# Editing a nanobody against an LpdD-like protein

The target was an LpdD-like chaperone-like domain-containing protein from Bacillales.

Target sequence: MSGIEIDIRRVSMGRDVVFIVTGGTAHLGAAAVACGEDGRIVHASAWKLPGHREEELAAELAAMAALSLGRTVAVLAGIHLDRPTRLEIEEAVAAARSRMRQALDEFSC

Starting nanobody, numbered sequentially along the chain: QVQLVESGGGSVQAGGSLRLSCAASGYTSSIIKMGWFRQAPGKEREGVAALFVRSGSTYYADSVKGRFTVSLDNAKNTVYLQMNSLKPEDTALYYCAALALDSVSEQTSAINHYWGQGTQVTVSA

Predicted structure:
């Protein structure tokens, strides 16, 4: 399979935001919340479900978004690839980072 | 679990440059972001620059964009802040900070801030 497709859906909760990050045969694997205020992260936590390893990605994406937007951000991540190679996993993670940057750039514009 | 050691502060005249360094150690945590905060006397601490360790993404306060550059030396686990075209308004105590993911249980992780001791930067007119 060529090309790893990652989708990020933005859901508003007042001024705060939930990003739903999905790829492959997606199902929820991790969640993170970060609270951005005055150029810093003031609170953050992450959770993972058994058998999943997306918590680091979820935490990174929540912190990136919260810092950029100066508000509370939750990230719900579910990226599941069927028997992926290490390269495919790395590509999926890189794609998720890229899509989040694009989403945040659209906020600024 | 993460220890941060800053260096490189000092005094310069306006228009000058300084380079701050921050070495991180204590690797039981997954470091998400490293960066710099500053606090001038009588003012609130503010974020200056940040770098996300995995992606290399950087963020800057508006007041320093184009003048300051944050970078990482992965081999040394050291983050740098290159400060150019310094102004008297940049005078502050500069803190290194890390945002790290620490395991709490099999299913729960905390995201914690770790702080250095701070290094003084003074910019004279």
């Amino acid at each position: 399979m060529s090309g790893i497709e990652i989708d990020i859906r933005r859901v508003s909760m007042g001024r705060d935001v939930v990003f739903i990050v999905t790829g492959g045969t997606a199902h929820l694997g991790a969640a993170a919340v970060a609270c951005g205020e005055d150029g810093r992260i003031v609170h953050a936590s992450a959770w993972k479900l058994p058998g999943h390893r997306e918590e680091e990605l979820a935490a990174e994406l929540a912190a990136m978004a919260a810092l950029s937007l100066g508000r509370t951000v939750a990230v719900l991540a579910g990226i599941h690839l069927d028997r992926p190679t290490r390269l495919e996993i790395e590509e999926a993670v890189a794609a998720a980072r890229s899509r989040m940057r694009q989403a945040l750039d659209e906020f600024s514009c | 679990q993460v220890q941060l050691v800053e260096s490189g502060g000092g005094s310069v005249q306006a228009g000058g440059s300084l380079r701050l360094s921050c070495a991180a150690s204590g690797y039981t945590s997954s470091i998400i972001k490293m960066g710099w905060f500053r606090q001038a006397p009588g003012k609130e601490r503010e974020g200056v620059a940040a770098l996300f360790v995995r992606s290399g993404s950087t963020y800057y306060a508006d007041s320093v964009k184009g003048r300051f550059t944050v970078s990482l030396d992965n081999a040394k686990n050291t983050v740098y802040l290159q400060m150019n075209s310094l102004k008297p308004e940049d005078t502050a105590l500069y803190y290194c900070a890390a945002l790290a993911l620490d395991s709490v249980s099999e299913q729960t992780s905390a995201i914690n801030h770790y702080w250095g001791q701070g290094t003084q930067v003074t910019v004279s007119a």

All structures and binding changes came from a model's predictions for each variant, and none was measured.

## Trial 1: Valine in place of Ile32

This edit shortened a hydrophobic side chain in the binder's first binding loop, CDR1. The starting design could not be placed reliably on the target, so the partners of Ile32 were unknown. The predicted verdict on valine was a loss. Its placement was also uncertain, leaving no contacts to explain the result, and the starting design remained the running best.

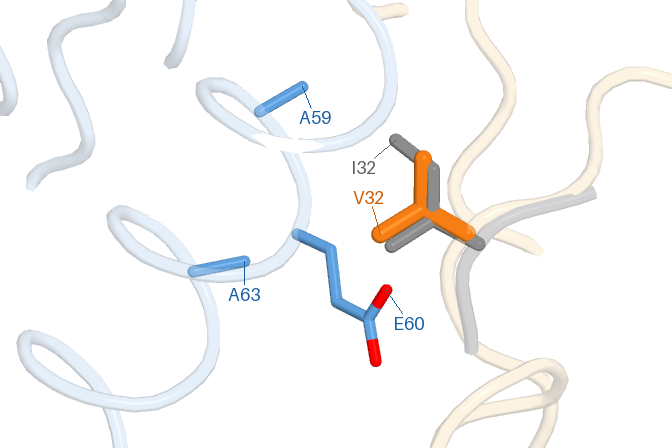
Valine (orange) in place of binder Ile32 (gray), with target Ala59, Glu60 and Ala63 in blue. Dashes in these pictures mark polar contacts in a single prediction; some don't hold up in repeat predictions, and the text doesn't count them.

## Trial 2: Aspartate in place of Ile111

A short, negatively charged side chain replaced a CDR3 isoleucine whose contacts were unresolved. Predicted affinity declined from the running best, and the edit was dropped. No dependable binding mode emerged. Burying a charge is costly, but that explanation could only be a guess here.

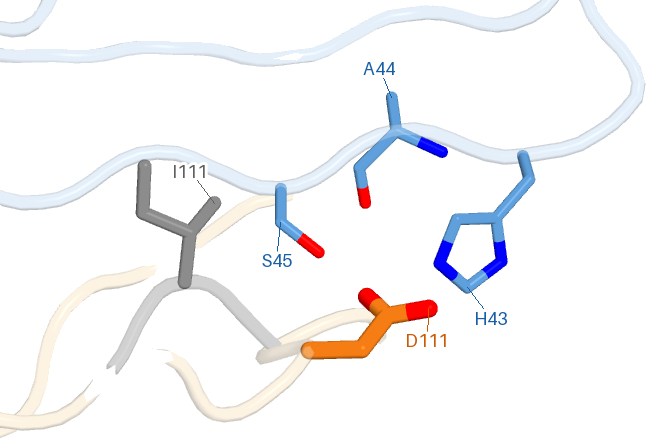
Aspartate in place of Ile111, with the old binder laid onto the new pose beside target His43, Ala44 and Ser45.

## Trial 3: Leucine in place of Thr58

In CDR2, a small polar residue with no established partners gave way to a larger hydrophobic one. Computed binding was essentially unaltered, and threonine stayed. Leu58 made no consistent contact with the target, which suggested that the added surface had nothing to rest against.

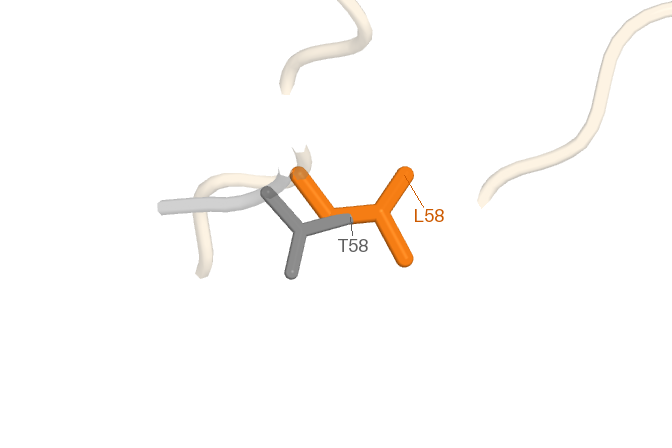
Leucine in place of Thr58, with no target residue near enough to draw.

## Trial 4: Alanine in place of Lys33

This edit removed the positive charge and most of the side chain of a CDR1 lysine whose contacts were unknown. The alanine variant was predicted to bind worse and was set aside. Its position on the target was unsettled, so the loss could not be traced to either charge or length.

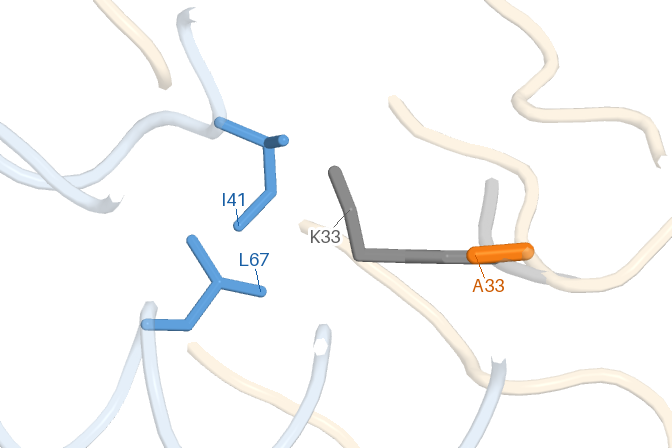
Alanine in place of Lys33, shown with target Ile41 and Leu67.

## Trial 5: Isoleucine in place of Phe52

A branched aliphatic side chain replaced an aromatic ring in CDR2, again with no reliable starting contacts. Once scored, isoleucine came out as a predicted loss, and phenylalanine was retained. The variant did not dock convincingly. The ring's size or flatness may have mattered, though no contacts showed this.

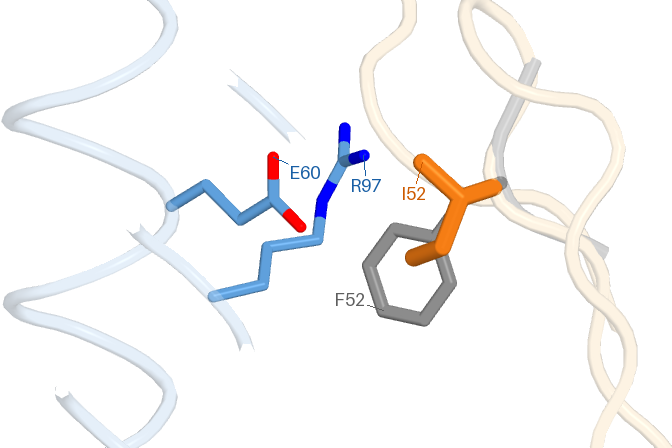
Isoleucine in place of Phe52, with the old binder overlaid on the new pose near target Glu60 and Arg97.

## Trial 6: Leucine in place of Phe52

The same CDR2 ring, its partners still undefined, was exchanged for leucine, which branches farther from the backbone than isoleucine does. Modelled affinity fell below the running best, so the edit was discarded. The pose remained uncertain, but losses with both aliphatic residues suggested that hydrophobicity alone was insufficient here.

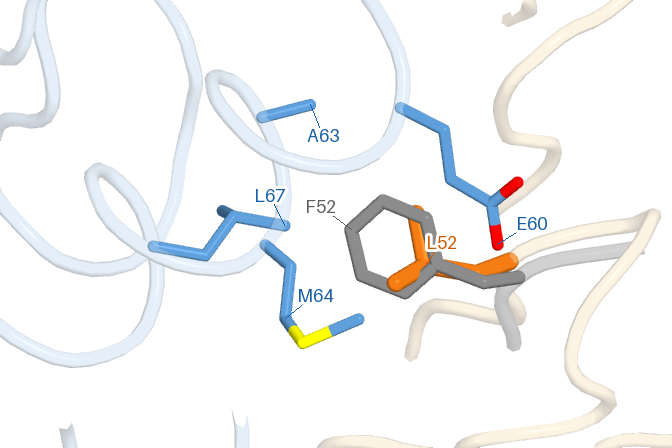
Leucine in place of Phe52, shown with target Glu60, Ala63, Met64 and Leu67.

## Trial 7: Asparagine in place of Leu101

This edit turned a CDR3 leucine with undetermined contacts into a polar amide of similar size. Weaker binding was computed for asparagine, and the running best was unchanged. The position might have preferred a nonpolar side chain, but there was no trustworthy interface to confirm it.

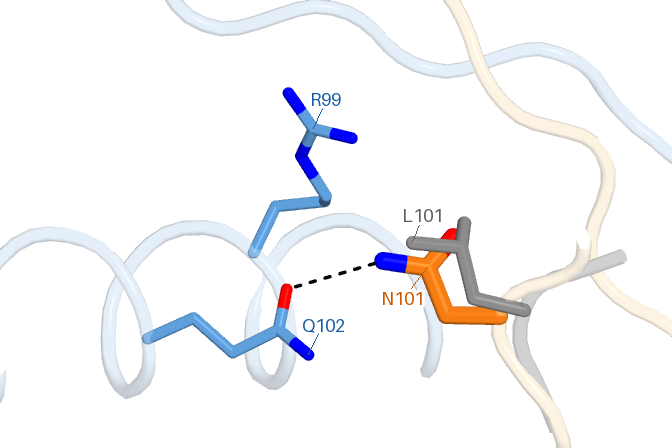
Asparagine in place of Leu101, with the old binder superposed on the new pose near target Arg99 and Gln102.

## Trial 8: Tryptophan in place of Ile32

CDR1 position 32, still without assigned partners, received a bulky aromatic side chain. The tryptophan variant was expected to bind worse and was not kept. No clear pose accounted for this, although both shrinking and enlarging the residue had now proved unfavorable in the model.

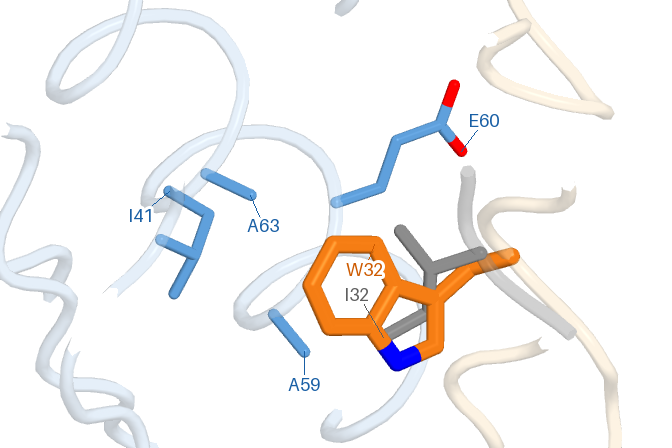
Tryptophan in place of Ile32, shown with target Ile41, Ala59, Glu60 and Ala63.

## Trial 9: Aspartate in place of Ser55

A carboxylate replaced the hydroxyl of a CDR2 serine whose neighbors on the target were uncertain. Affinity was predicted to decline from the running best, and serine stayed. The variant had no reliable contacts to explain the decline.

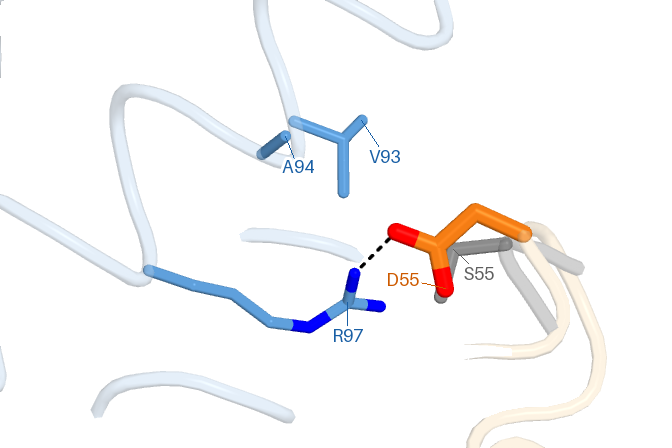
Aspartate in place of Ser55, with the old binder laid onto the new pose beside target Val93, Ala94 and Arg97.

## Trial 10: Glutamine in place of Ile32

This edit made CDR1 position 32 polar and flexible, with the isoleucine's contacts still unresolved. The modelled verdict on glutamine was a loss, and the starting design stood. Placement was again doubtful. Taken with valine and tryptophan, the result suggested that isoleucine's combination of size and hydrophobicity suited the position.

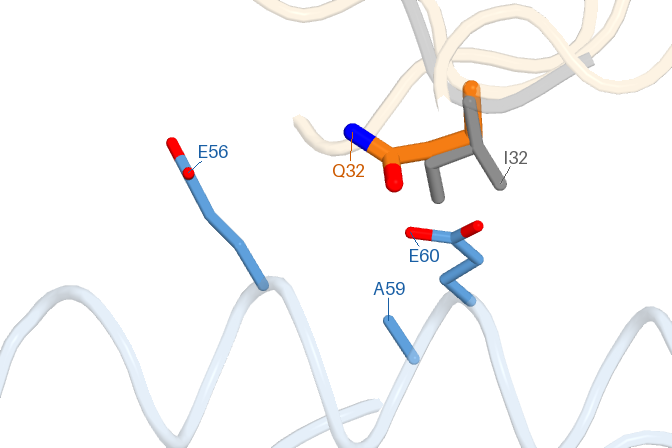
Glutamine in place of Ile32, shown with target Glu56, Ala59 and Glu60.

## Trial 11: Phenylalanine in place of Ser57

A large aromatic side chain replaced a small CDR2 serine that had no defined contacts. Tighter binding was computed for phenylalanine, and this variant became the running best.

Phe57 lay against Met64 and Arg101, both in target helices. A flat ring can pack against methionine and along the extended side chain of arginine. It probably covered a surface beyond serine's reach, helping the binder settle in one orientation.

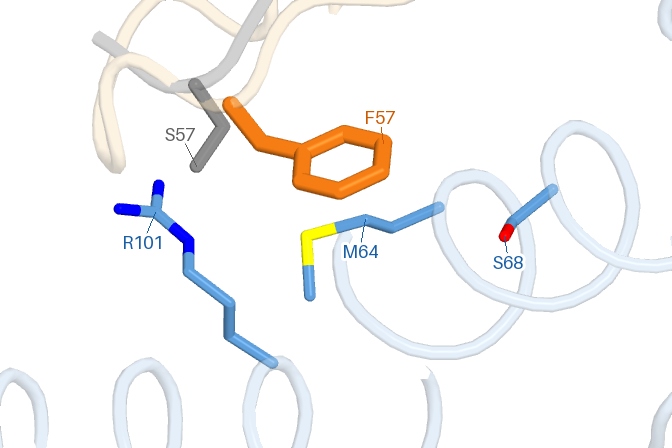
Phenylalanine in place of Ser57, shown with target Met64, Ser68 and Arg101.

## Trial 12: Leucine in place of Phe52

The edit from trial 6 was repeated, now on the design carrying Phe57. Here the CDR2 ring of Phe52 rested on target Ala63, Met64 and Leu67, a hydrophobic patch on one helix. The leucine variant was predicted to bind far worse, and Phe52 was retained.

With leucine, the binder could no longer be placed with confidence. The broad ring likely covered the patch in a way that branched aliphatic chains could not, consistent with both earlier edits here. Phe57 did not make up for its absence.

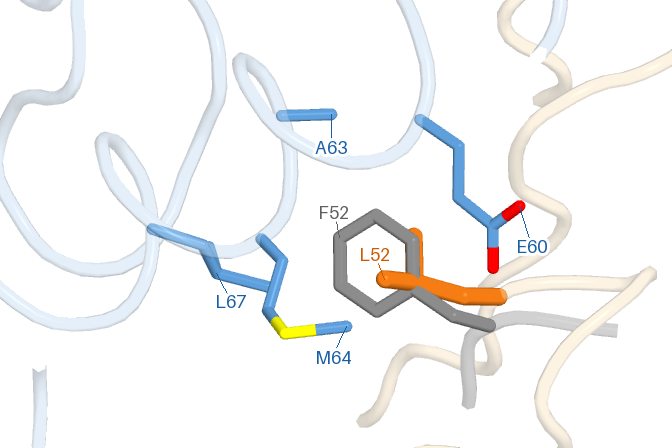
Leucine in place of Phe52, drawn with target Glu60, Ala63, Met64 and Leu67.

## Trial 13: Tyrosine in place of His113

In CDR3, His113 touched target Ile41, a strand residue, and hydrogen-bonded to its backbone. Predicted affinity with tyrosine improved over the running best, and the edit was carried forward with Phe57.

Tyr113 preserved both interactions with Ile41 and also leaned against target Arg40. Elsewhere, binder Lys33 came into contact with target Leu67. The longer aromatic side chain probably helped by covering more of the strand while still satisfying the backbone hydrogen bond.

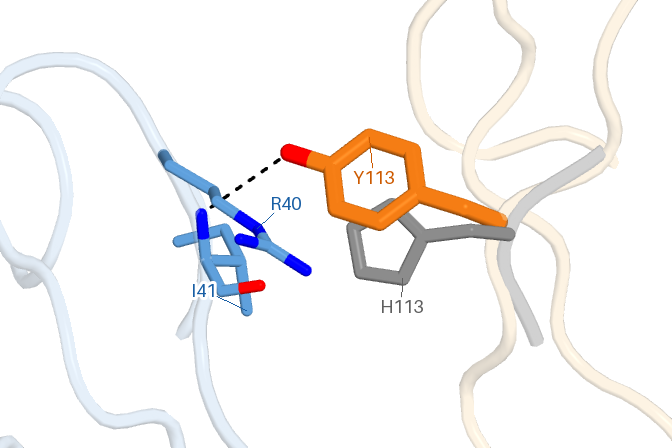
Tyrosine in place of His113, shown with target Arg40 and Ile41.

## Trial 14: Glutamine in place of Glu106

This edit neutralized a CDR3 glutamate that only grazed target Lys48. Scoring glutamine gave a neutral prediction, so it was not adopted. Gln106 brushed Lys48 just as lightly, suggesting that the opposite charges had contributed little.

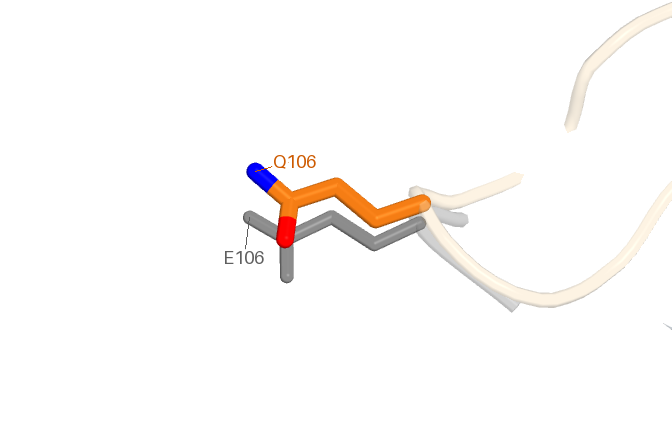
Glutamine in place of Glu106, with no target residue close enough to show.

## Trial 15: Methionine in place of Leu101

In the running best, Leu101 of CDR3 sat against Glu55 and Glu56 on a target helix. Binding was computed to be tighter with methionine, which joined the running best.

Met101 kept both glutamate contacts and also reached target Ala59. Glutamates have nonpolar stems beneath their charged tips, and a flexible, unbranched chain may have followed that surface more closely. A preference for nonpolar packing would also fit the earlier loss with asparagine.

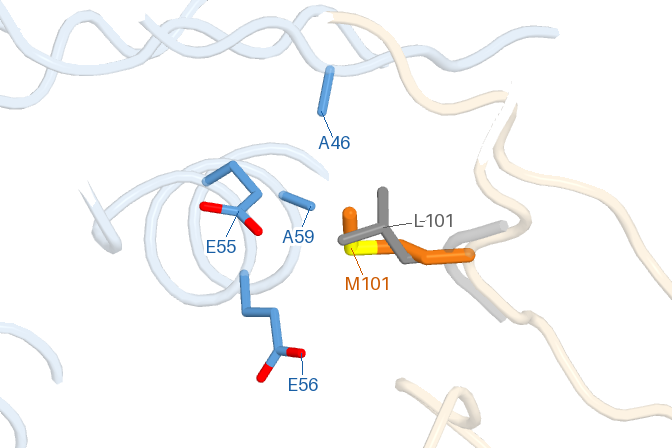
Methionine in place of Leu101, shown with target Ala46, Glu55, Glu56 and Ala59.

## Trial 16: Leucine in place of Ile111

This edit moved the branch point of a CDR3 side chain that touched target Ala44, Ser45 and Ala59. Ile111 had also gained a backbone-to-backbone hydrogen bond with Ala44 in the previous trial. The leucine variant was predicted to bind better and was kept.

Leu111 retained the hydrogen bond and both alanine contacts but no longer touched Ser45. Elsewhere, binder Arg54 came to rest against target Arg97, while binder Met101 lost contact with target Ala59. These exchanges did not clearly explain the gain. Leucine may have fitted better between the alanines, a nonpolar setting that would also disfavor the aspartate tried earlier.

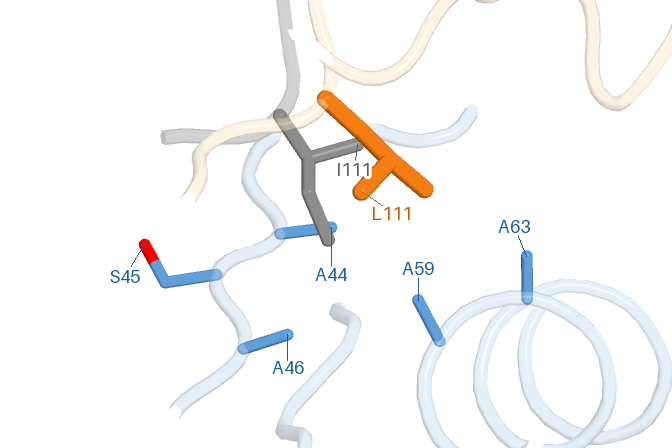
Leucine in place of Ile111, shown with target Ala44, Ser45, Ala46, Ala59 and Ala63.

## The final design

The overall best carried phenylalanine in place of Ser57, methionine in place of Leu101, leucine in place of Ile111 and tyrosine in place of His113. It was predicted to bind far better than the start, with a confidently modelled interface.

Final sequence: QVQLVESGGGSVQAGGSLRLSCAASGYTSSIIKMGWFRQAPGKEREGVAALFVRSGFTYYADSVKGRFTVSLDNAKNTVYLQMNSLKPEDTALYYCAALAMDSVSEQTSALNYYWGQGTQVTVSA

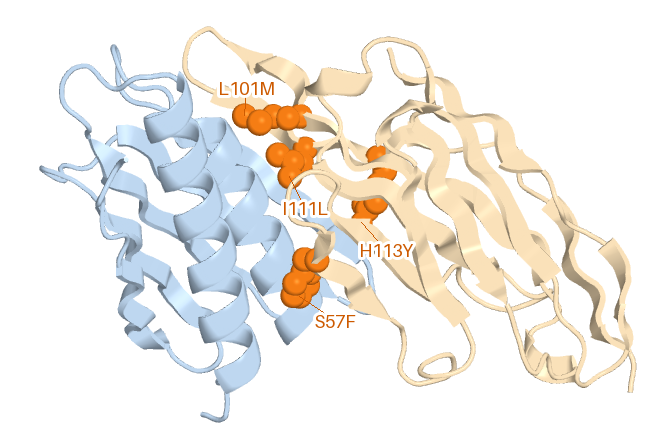
The whole final complex, with the target pale blue, the binder pale orange and side chains that differ from the start as orange spheres.

## What the predictions favored

On the target's helices, the predictions favored aromatic rings in CDR2. Binder Phe52 covered target Ala63, Met64 and Leu67, while binder Phe57 met Met64, Ser68, Arg101 and Leu104. Binder Lys33 and Tyr59 also touched target Leu67, and binder Ile32 lay against target Glu56 and Glu60. Binder Arg54 formed a salt bridge with target Glu56 despite sitting near the like charge of target Arg97, an arrangement no edit tested directly.

Along the target's strand, binder Gln107, Ser109 and Leu111 paired backbone to backbone with target Lys48, Ala46 and Ala44, respectively. The favored CDR3 side chains were a flexible nonpolar one at 101, leucine at 111 and a hydrogen-bonding aromatic at 113. The binder's framework also took part, with Phe37 against target Arg40 and Gly47 hydrogen-bonded to the backbone of target Asp38.

The clearest thing to avoid was an aliphatic replacement for binder Phe52. On the weaker evidence of uncertain poses, the predictions also disfavored replacing binder Ile32, trimming Lys33 to alanine, and placing aspartate at 55 or 111 or asparagine at 101. Overall, they favored aromatic and well-fitted nonpolar side chains around an intact backbone pairing.